# A minibinder against an Oscillospiraceae relaxase domain

The surface we are going to look at consisted of a largely hydrophobic stretch of helix and several neighbouring loops carrying aromatic, polar and acidic side chains. It belonged to our target, a relaxase/mobilization nuclease domain-containing protein from Oscillospiraceae, and an 86-residue minibinder covered it with its first and third helices. Every structure and every effect on binding here was computed, and none was measured.

Target sequence: MPCLKIVPESYVNSDALDCLVHKYIYPKSHTIGGLSVDPAHAAEQMKLVKQLWYKENGSQLLHFILAFSPWESERIKSAGELMPLAYDICSYFAEDYQIIFGVHCSRTRLWHIHFVVNSVSFTTGERLLRKNSIYLALKYHIQSCLPDGRSIPIYYN

Starting binder: MKKKKKMRKMQKKRMKKQFDKFAKKIRKLRKRLKKDNDEGVLEEFEELYDEIVEFSDEYGEESSPEFKFLTKMMKKIIKKLRKRNK

Co-folded model of the target and the binder:
């Protein structure tokens, strides 16, 4: 079964989006996607939303990962197989928050999907709350996107 | 060559200034929405959207990617506000 990992870093540096997107997501991913943002210009467009709402400081993003087990990774033949699931997961945020993802297969052939959500809503200007009730709701949404509604473990580290 | 680069820089500066003006108007409308459920706020968002589209069209292809994104974002804001007024 896959697991949900919430990356605990606060991402408060003004260059956090540029670093994560341009130095990690783009070069490491087999394929990328996004909702409410052009994935090829994600860092720029997310920063425009912060500029629009005058909220360029503070936490810049939420970073979470869906990681597949070795058994599941053996049965995934390409990044393309994970794209529908990635988009379904994005739909949890996309009505109010920009989100991108990158599908990556590690050196040990373990598949995972990195998701990056803007900390500022493009529709309301509200900051994304980093609290357990939000993460639990995300977990249940991801479970609804999986076959048979499988329960997944959640890690906050 | 240098004349073309200088023209782009001036246009980019004007675009940023106009973007900031529109952003200020959007934030003011959002504050009014928080204060009360004025049905007129939705109409003002729609009027502002039309103003942004007119500005963007005035520049045609020269309109910056920022303004094309802004118009898409405004459409989503308006759609969400219309849903709230059920």
């Amino acid at each position: 079964m896959p697991c949900l990992k919430i990356v605990p870093e606060s991402y408060v540096n003004s260059d956090a989006l540029d670093c994560l997107v341009h130095k990690y997501i783009y070069p490491k991913s087999h394929t990328i996607g996004g909702l409410s943002v052009d994935p090829a210009h994600a860092a720029e467009q997310m920063k425009l939303v912060k500029q629009l709402w005058y909220k360029e400081n503070g936490s810049q993003l939420l970073h979470f990962i869906l990681a597949f087990s070795p058994w599941e990774s053996e049965r995934i033949k390409s990044a393309g197989e994970l794209m529908p699931l990635a988009y379904d997961i994005c739909s949890y945020f996309a009505e109010d928050y920009q989100i991108i993802f990158g599908v990556h297969c590690s050196r040990t052939r373990l598949w995972h999907i990195h998701f990056v959500v803007n900390s500022v809503s493009f529709t309301t200007g509200e900051r994304l709350l980093r609290k357990n009730s939000i993460y639990l709701a995300l977990k249940y949404h991801i479970q609804s996107c999986l076959p048979d509604g499988r329960s997944i473990p959640i890690y906050y580290n | 060559m240098k004349k073309k680069k200088k023209m782009r820089k001036m246009q980019k500066k004007r675009m940023k200034k106009q973007f900031d003006k529109f952003a200020k108007k959007i934030r003011k409308l959002r504050k009014r929405l928080k204060k009360d459920n004025d049905e007129g706020v939705l109409e003002e968002f729609e009027e502002l959207y039309d103003e942004i589209v007119e500005f963007s069209d005035e520049y045609g292809e020269e309109s910056s990617p920022e303004f094309k994104f802004l118009t898409k974002m405004m459409k989503k804001i308006i759609k969400k506000l219309r849903k709230r007024n059920k």

Binder helix 1 lay across the target's L48, L52 and W53, while helix 3 ran from the target's Q45 past F122 to D96. Each trial made substitutions in the best binder so far, which I'll call the baseline.

## The middle of helix 3

Trial 1 made M73V, and predicted binding went up sharply. The binder's methionine had rested against target L52 and F122. Valine kept only F122, while binder F19 and L70 now reached L52. Perhaps the shorter side chain let both helices settle closer to the target. V73 joined the baseline.

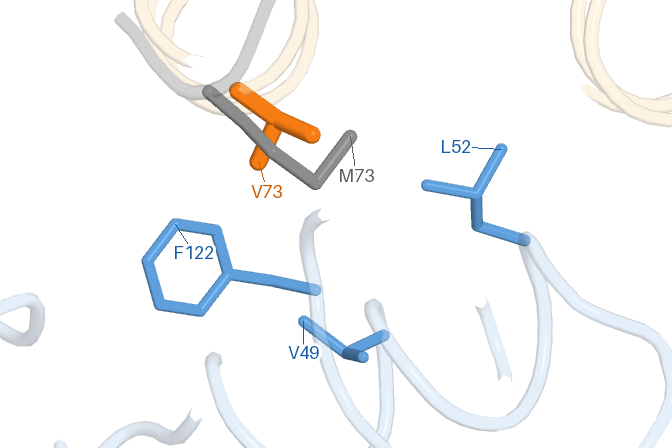
M73V, with the old side chain in gray, the new one in orange, and target V49, L52 and F122 in blue. The close-ups each come from a single predicted structure, whose polar contacts are dashed; only those that persist from model to model count as bonds in the text.

Following L70W in trial 2, the complex showed severely impaired binding in the prediction. The leucine had touched target L52, and with tryptophan the binder could no longer be placed reliably. A large, rigid ring may simply not have fitted there, and the baseline kept L70.

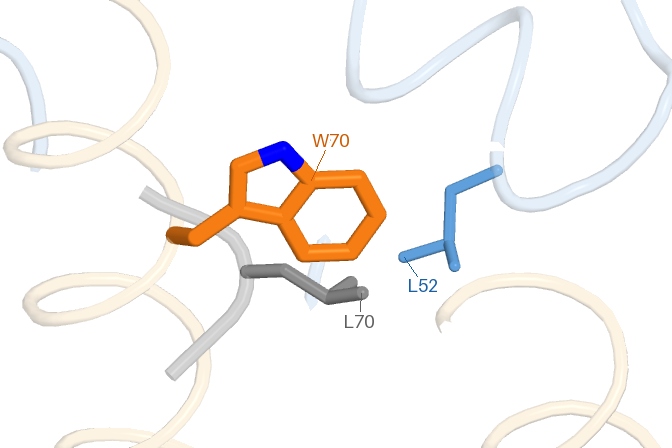
L70W beside target L52.

## Helix 1 around target W53

The R30H and L81I variant of trial 3 was predicted to bind about as well as the baseline. Histidine still lay against target W53 and T124, but gave up arginine's hydrogen bond to the T124 backbone and its salt bridge with E126. Binder F19 also let go of target L52, and binder I26 of target W53, while position 81 had no lasting contact either way. Those polar bonds therefore looked dispensable, but neither substitution was kept.

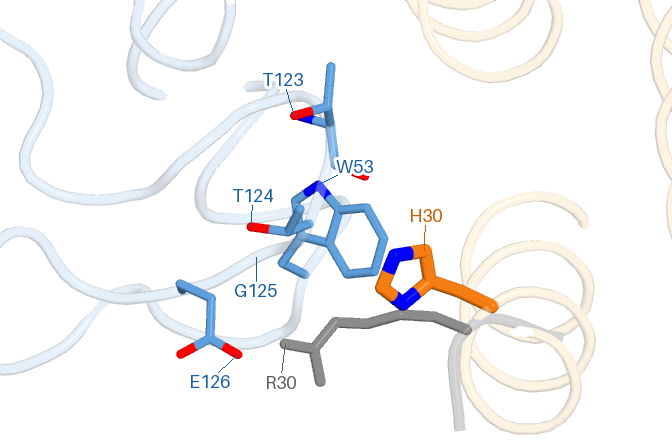
R30H with target W53 and the loop from T123 to E126.

When trial 4 combined I26V, R30H and I77R, modelled binding fell steeply. Binder I26 had touched target L52 and W53, and binder I77 had touched target T123, but the variant gave no dependable structure to compare. Since H30 had just been tolerated, I would suspect the charge introduced at hydrophobic position 77, although this trial did not isolate it. The baseline stood.

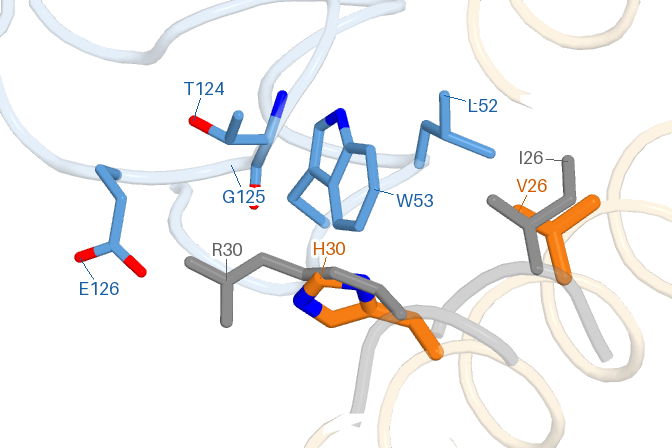
I26V and R30H near target L52, W53, T124 and E126.

## Around target F122, L52 and W53

Following K31R and K76R in trial 5, computed binding improved. Binder K76 had been touching only target F122. Arginine kept that contact and added hydrogen bonds to target S36 and the backbone of A94, as its broad guanidinium group can donate in several directions. Position 31 made no steady contact before or after, so K76R seemed the likelier cause, though it was not tested alone. Both entered the baseline.

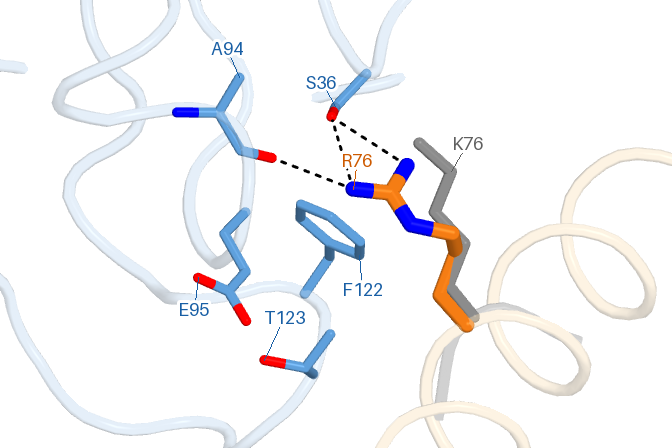
K76R among target S36, A94 and F122.

The R27Q, R30Y and L70S variant of trial 6 was expected to bind far worse. Binder R27 had hydrogen-bonded to the target's L52 backbone and lain along W53 and Y54. Binder R30 had covered target W53 and T124, and binder L70 had met target L52.

Now the binder sat differently. Its Q27 touched target H41 and hydrogen-bonded to E44 and Q45, its Y30 met target Q45 and L48, and its S70 grazed target V37 and D38. Removing several supports together probably undid the original arrangement, and all three substitutions were dropped.

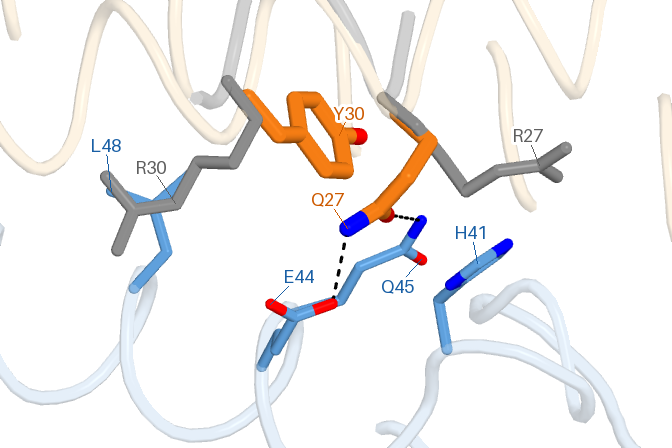
R27Q and R30Y with target H41, E44, Q45 and L48, the old binder superimposed on the new pose.

With L70W and R76Y in trial 7, predicted binding went a long way down. No trustworthy placement emerged, so the fate of the old contacts with target L52, S36, A94 and F122 was unclear. L70W had already been damaging alone, which made the tyrosine hard to judge. Neither was retained.

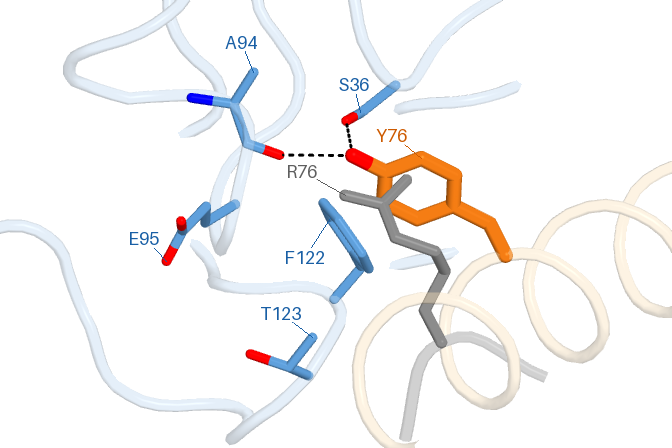
R76Y near target S36, A94 and F122.

Following R30Y and R76Y in trial 8, the modelled complex showed greatly weakened binding. Binder Y30 still met target W53 and T124, and binder Y76 still met target F122, but the hydrogen bonds to S36 and A94 were gone. Elsewhere, binder F19 gained target Q51 and binder I26 lost target W53. The missing hydrogen bonds offered a plausible explanation, although Y30 may have shared the blame. The baseline kept both arginines.

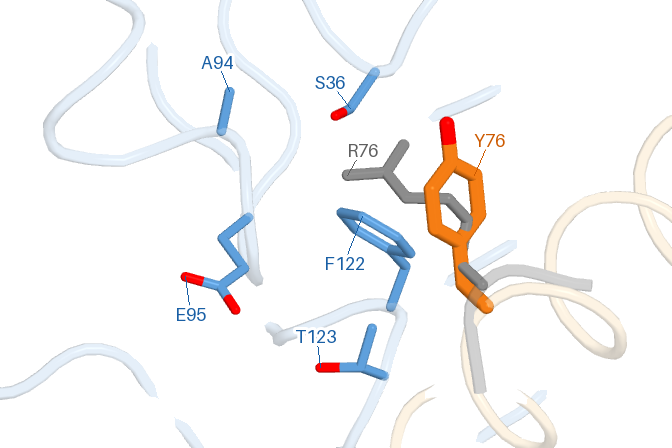
R76Y with target S36, A94, E95, F122 and T123.

## The target helix and its flanking loops

The R30K and F69Y variant of trial 9 bound far worse, according to the prediction. Binder F69 had nestled among target Q45, L48 and V49, and binder R30 against target W53 and T124. The variant's position was too uncertain to read contacts from. Burying tyrosine's hydroxyl may have been costly, but I could not separate that from the lysine, and both were discarded.

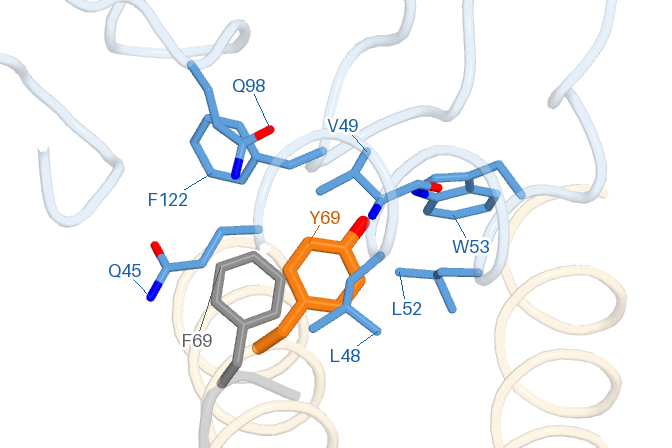
F69Y among target Q45, L48 and V49, with the variant superimposed on the baseline pose.

When trial 10 made R27E, R30Q and K34R, computed binding dropped heavily. The binder's two original arginines had flanked target W53, and its K34 had paired with target E126. No reliable complex was found for the variant. Removing two positive charges and adding a negative one may have suited this aromatic and acidic patch poorly. The baseline was unchanged.

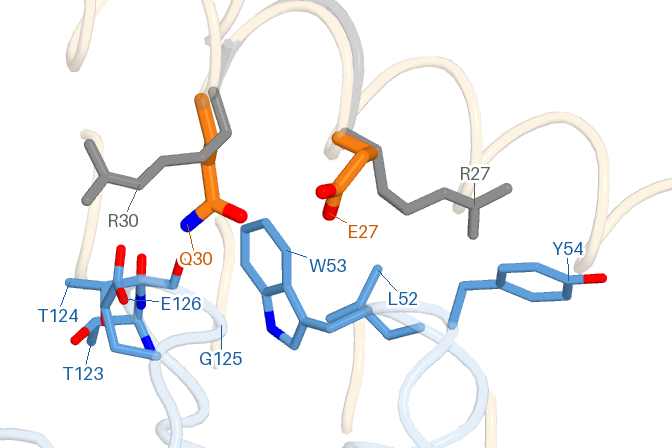
R27E and R30Q near target W53, Y54 and E126, with the variant overlaid on the baseline pose.

## The two ends of helix 3

Following K83R in trial 11, predicted binding was essentially unchanged. Lysine had had no steady partner, whereas arginine formed a salt bridge with target E95. Such pairs at an exposed edge often gain little because water competes for both charges, and that may have applied here. K83 stayed.

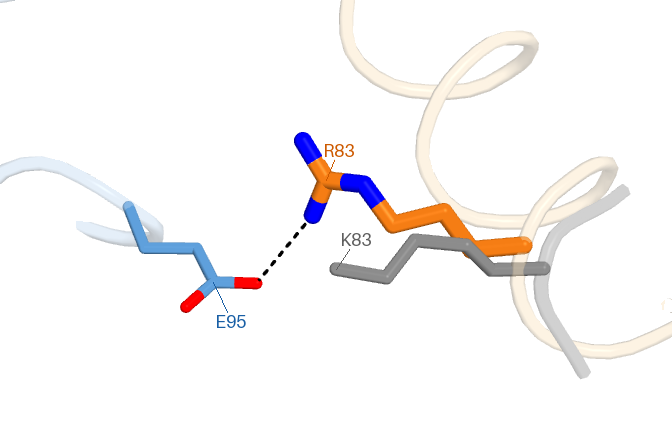
K83R beside target E95.

The P65R variant of trial 12 was expected to bind about equally to the baseline. Proline had made no lasting contact, and arginine only brushed target H41 and E44, apparently too lightly to matter. The trial left the baseline as it was.

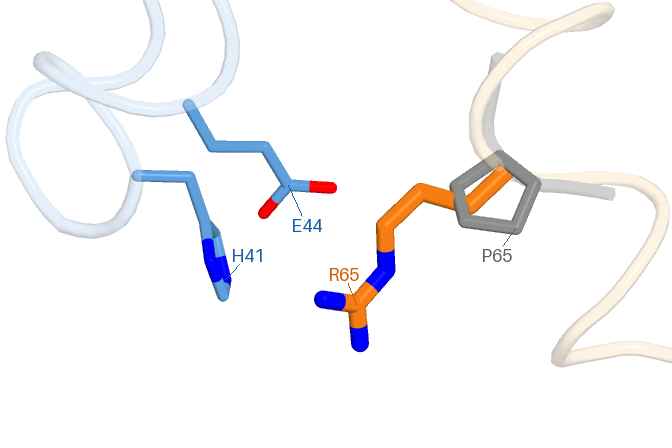
P65R beside target H41 and E44.

## Along the target helix from E44 to W53

With F19Y and A23M in trial 13, modelled binding went down sharply. Binder F19 had rested on target L48, and binder A23 on target L52, but the variant found no convincing seat. Methionine may have crowded a space suited to alanine, or the new hydroxyl may have disturbed a hydrophobic contact. Neither was carried forward.

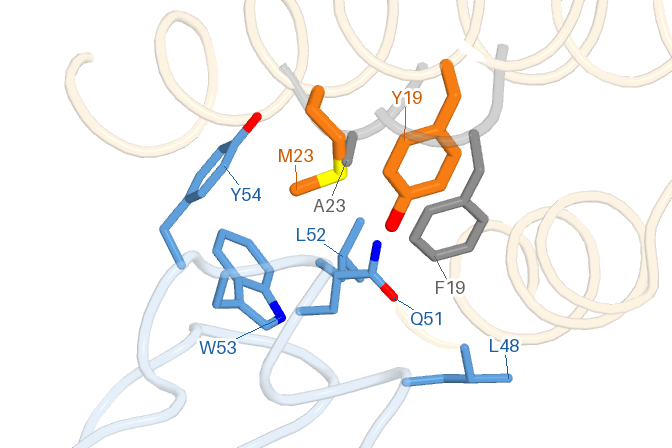
F19Y and A23M near target L48, Q51 and L52.

Following I26V, P65R and L81V in trial 14, the complex showed improved binding in the prediction. Binder V26 kept target L52 but released W53, binder R65 made a salt bridge with target E44 where proline had had no partner, and position 81 still made no steady contact. Binder F19 gained a contact with target Q51, and binder D20 a hydrogen bond to it. Binder R30 traded its contact with target T124 for a hydrogen bond to the T123 backbone.

Because P65R alone had changed little, the gain presumably needed at least one of the valines, perhaps through a small resettling of the helices. All three joined the baseline.

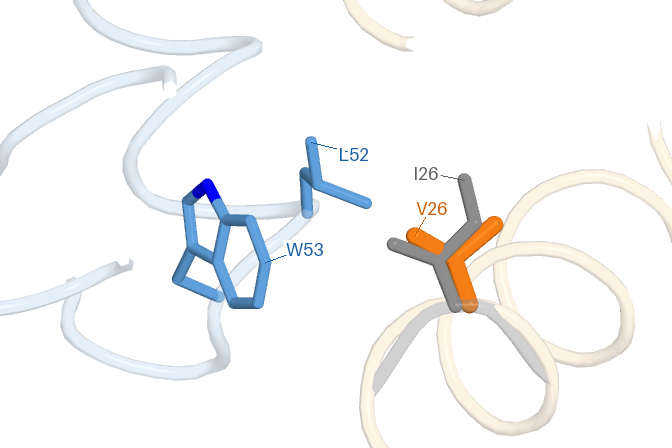
I26V beside target L52 and W53.

The F19M and R65Y variant of trial 15 was predicted to bind far worse. It removed the ring that had lain against target L48 and Q51, along with the charge that had paired with target E44. Either loss could have mattered, and without a credible placement the contacts could not tell us which. The baseline held.

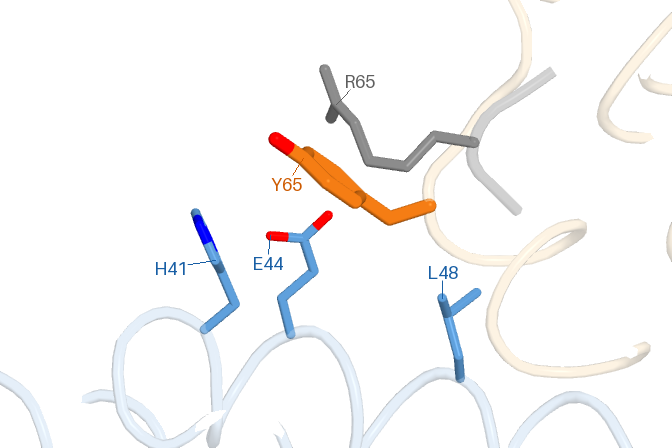
R65Y near target H41, E44 and L48, with the variant overlaid on the baseline pose.

## The whole interface

The best design was therefore that of trial 14, carrying I26V, K31R, P65R, M73V, K76R and L81V. Its interface was modelled with confidence, and its predicted binding was far better than at the start.

Final binder: MKKKKKMRKMQKKRMKKQFDKFAKKVRKLRRRLKKDNDEGVLEEFEELYDEIVEFSDEYGEESSREFKFLTKVMKRIIKKVRKRNK

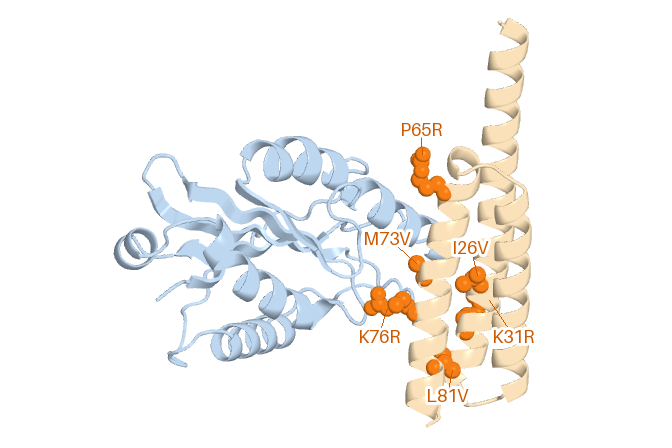
The final complex, with the target in pale blue, the binder in pale orange, and the side chains changed from the start as orange spheres.

So what did this target want? The predictions favored a closely fitted hydrophobic centre, with binder F19 and F69 over target L48, binder A23, V26 and L70 around target L52, and binder I77 against target W53 and T123. The clearest single gain came from valine in place of methionine at binder position 73, facing target F122.

Around that centre, they favored mostly positive side chains, notably binder R76, bonding to target S36 and the A94 backbone, and binder R27 and R30 beside target W53, though histidine was tolerated at 30. Binder K34, R65 and K80 paired with target E126, E44 and D96, respectively, but an extra salt bridge at the edge was not enough by itself.

The predictions argued most directly against tryptophan at binder position 70. On the weaker evidence of combined substitutions, they also discouraged replacing either interface phenylalanine, enlarging A23, charging position 77, or giving up the arginines at 27 and 76.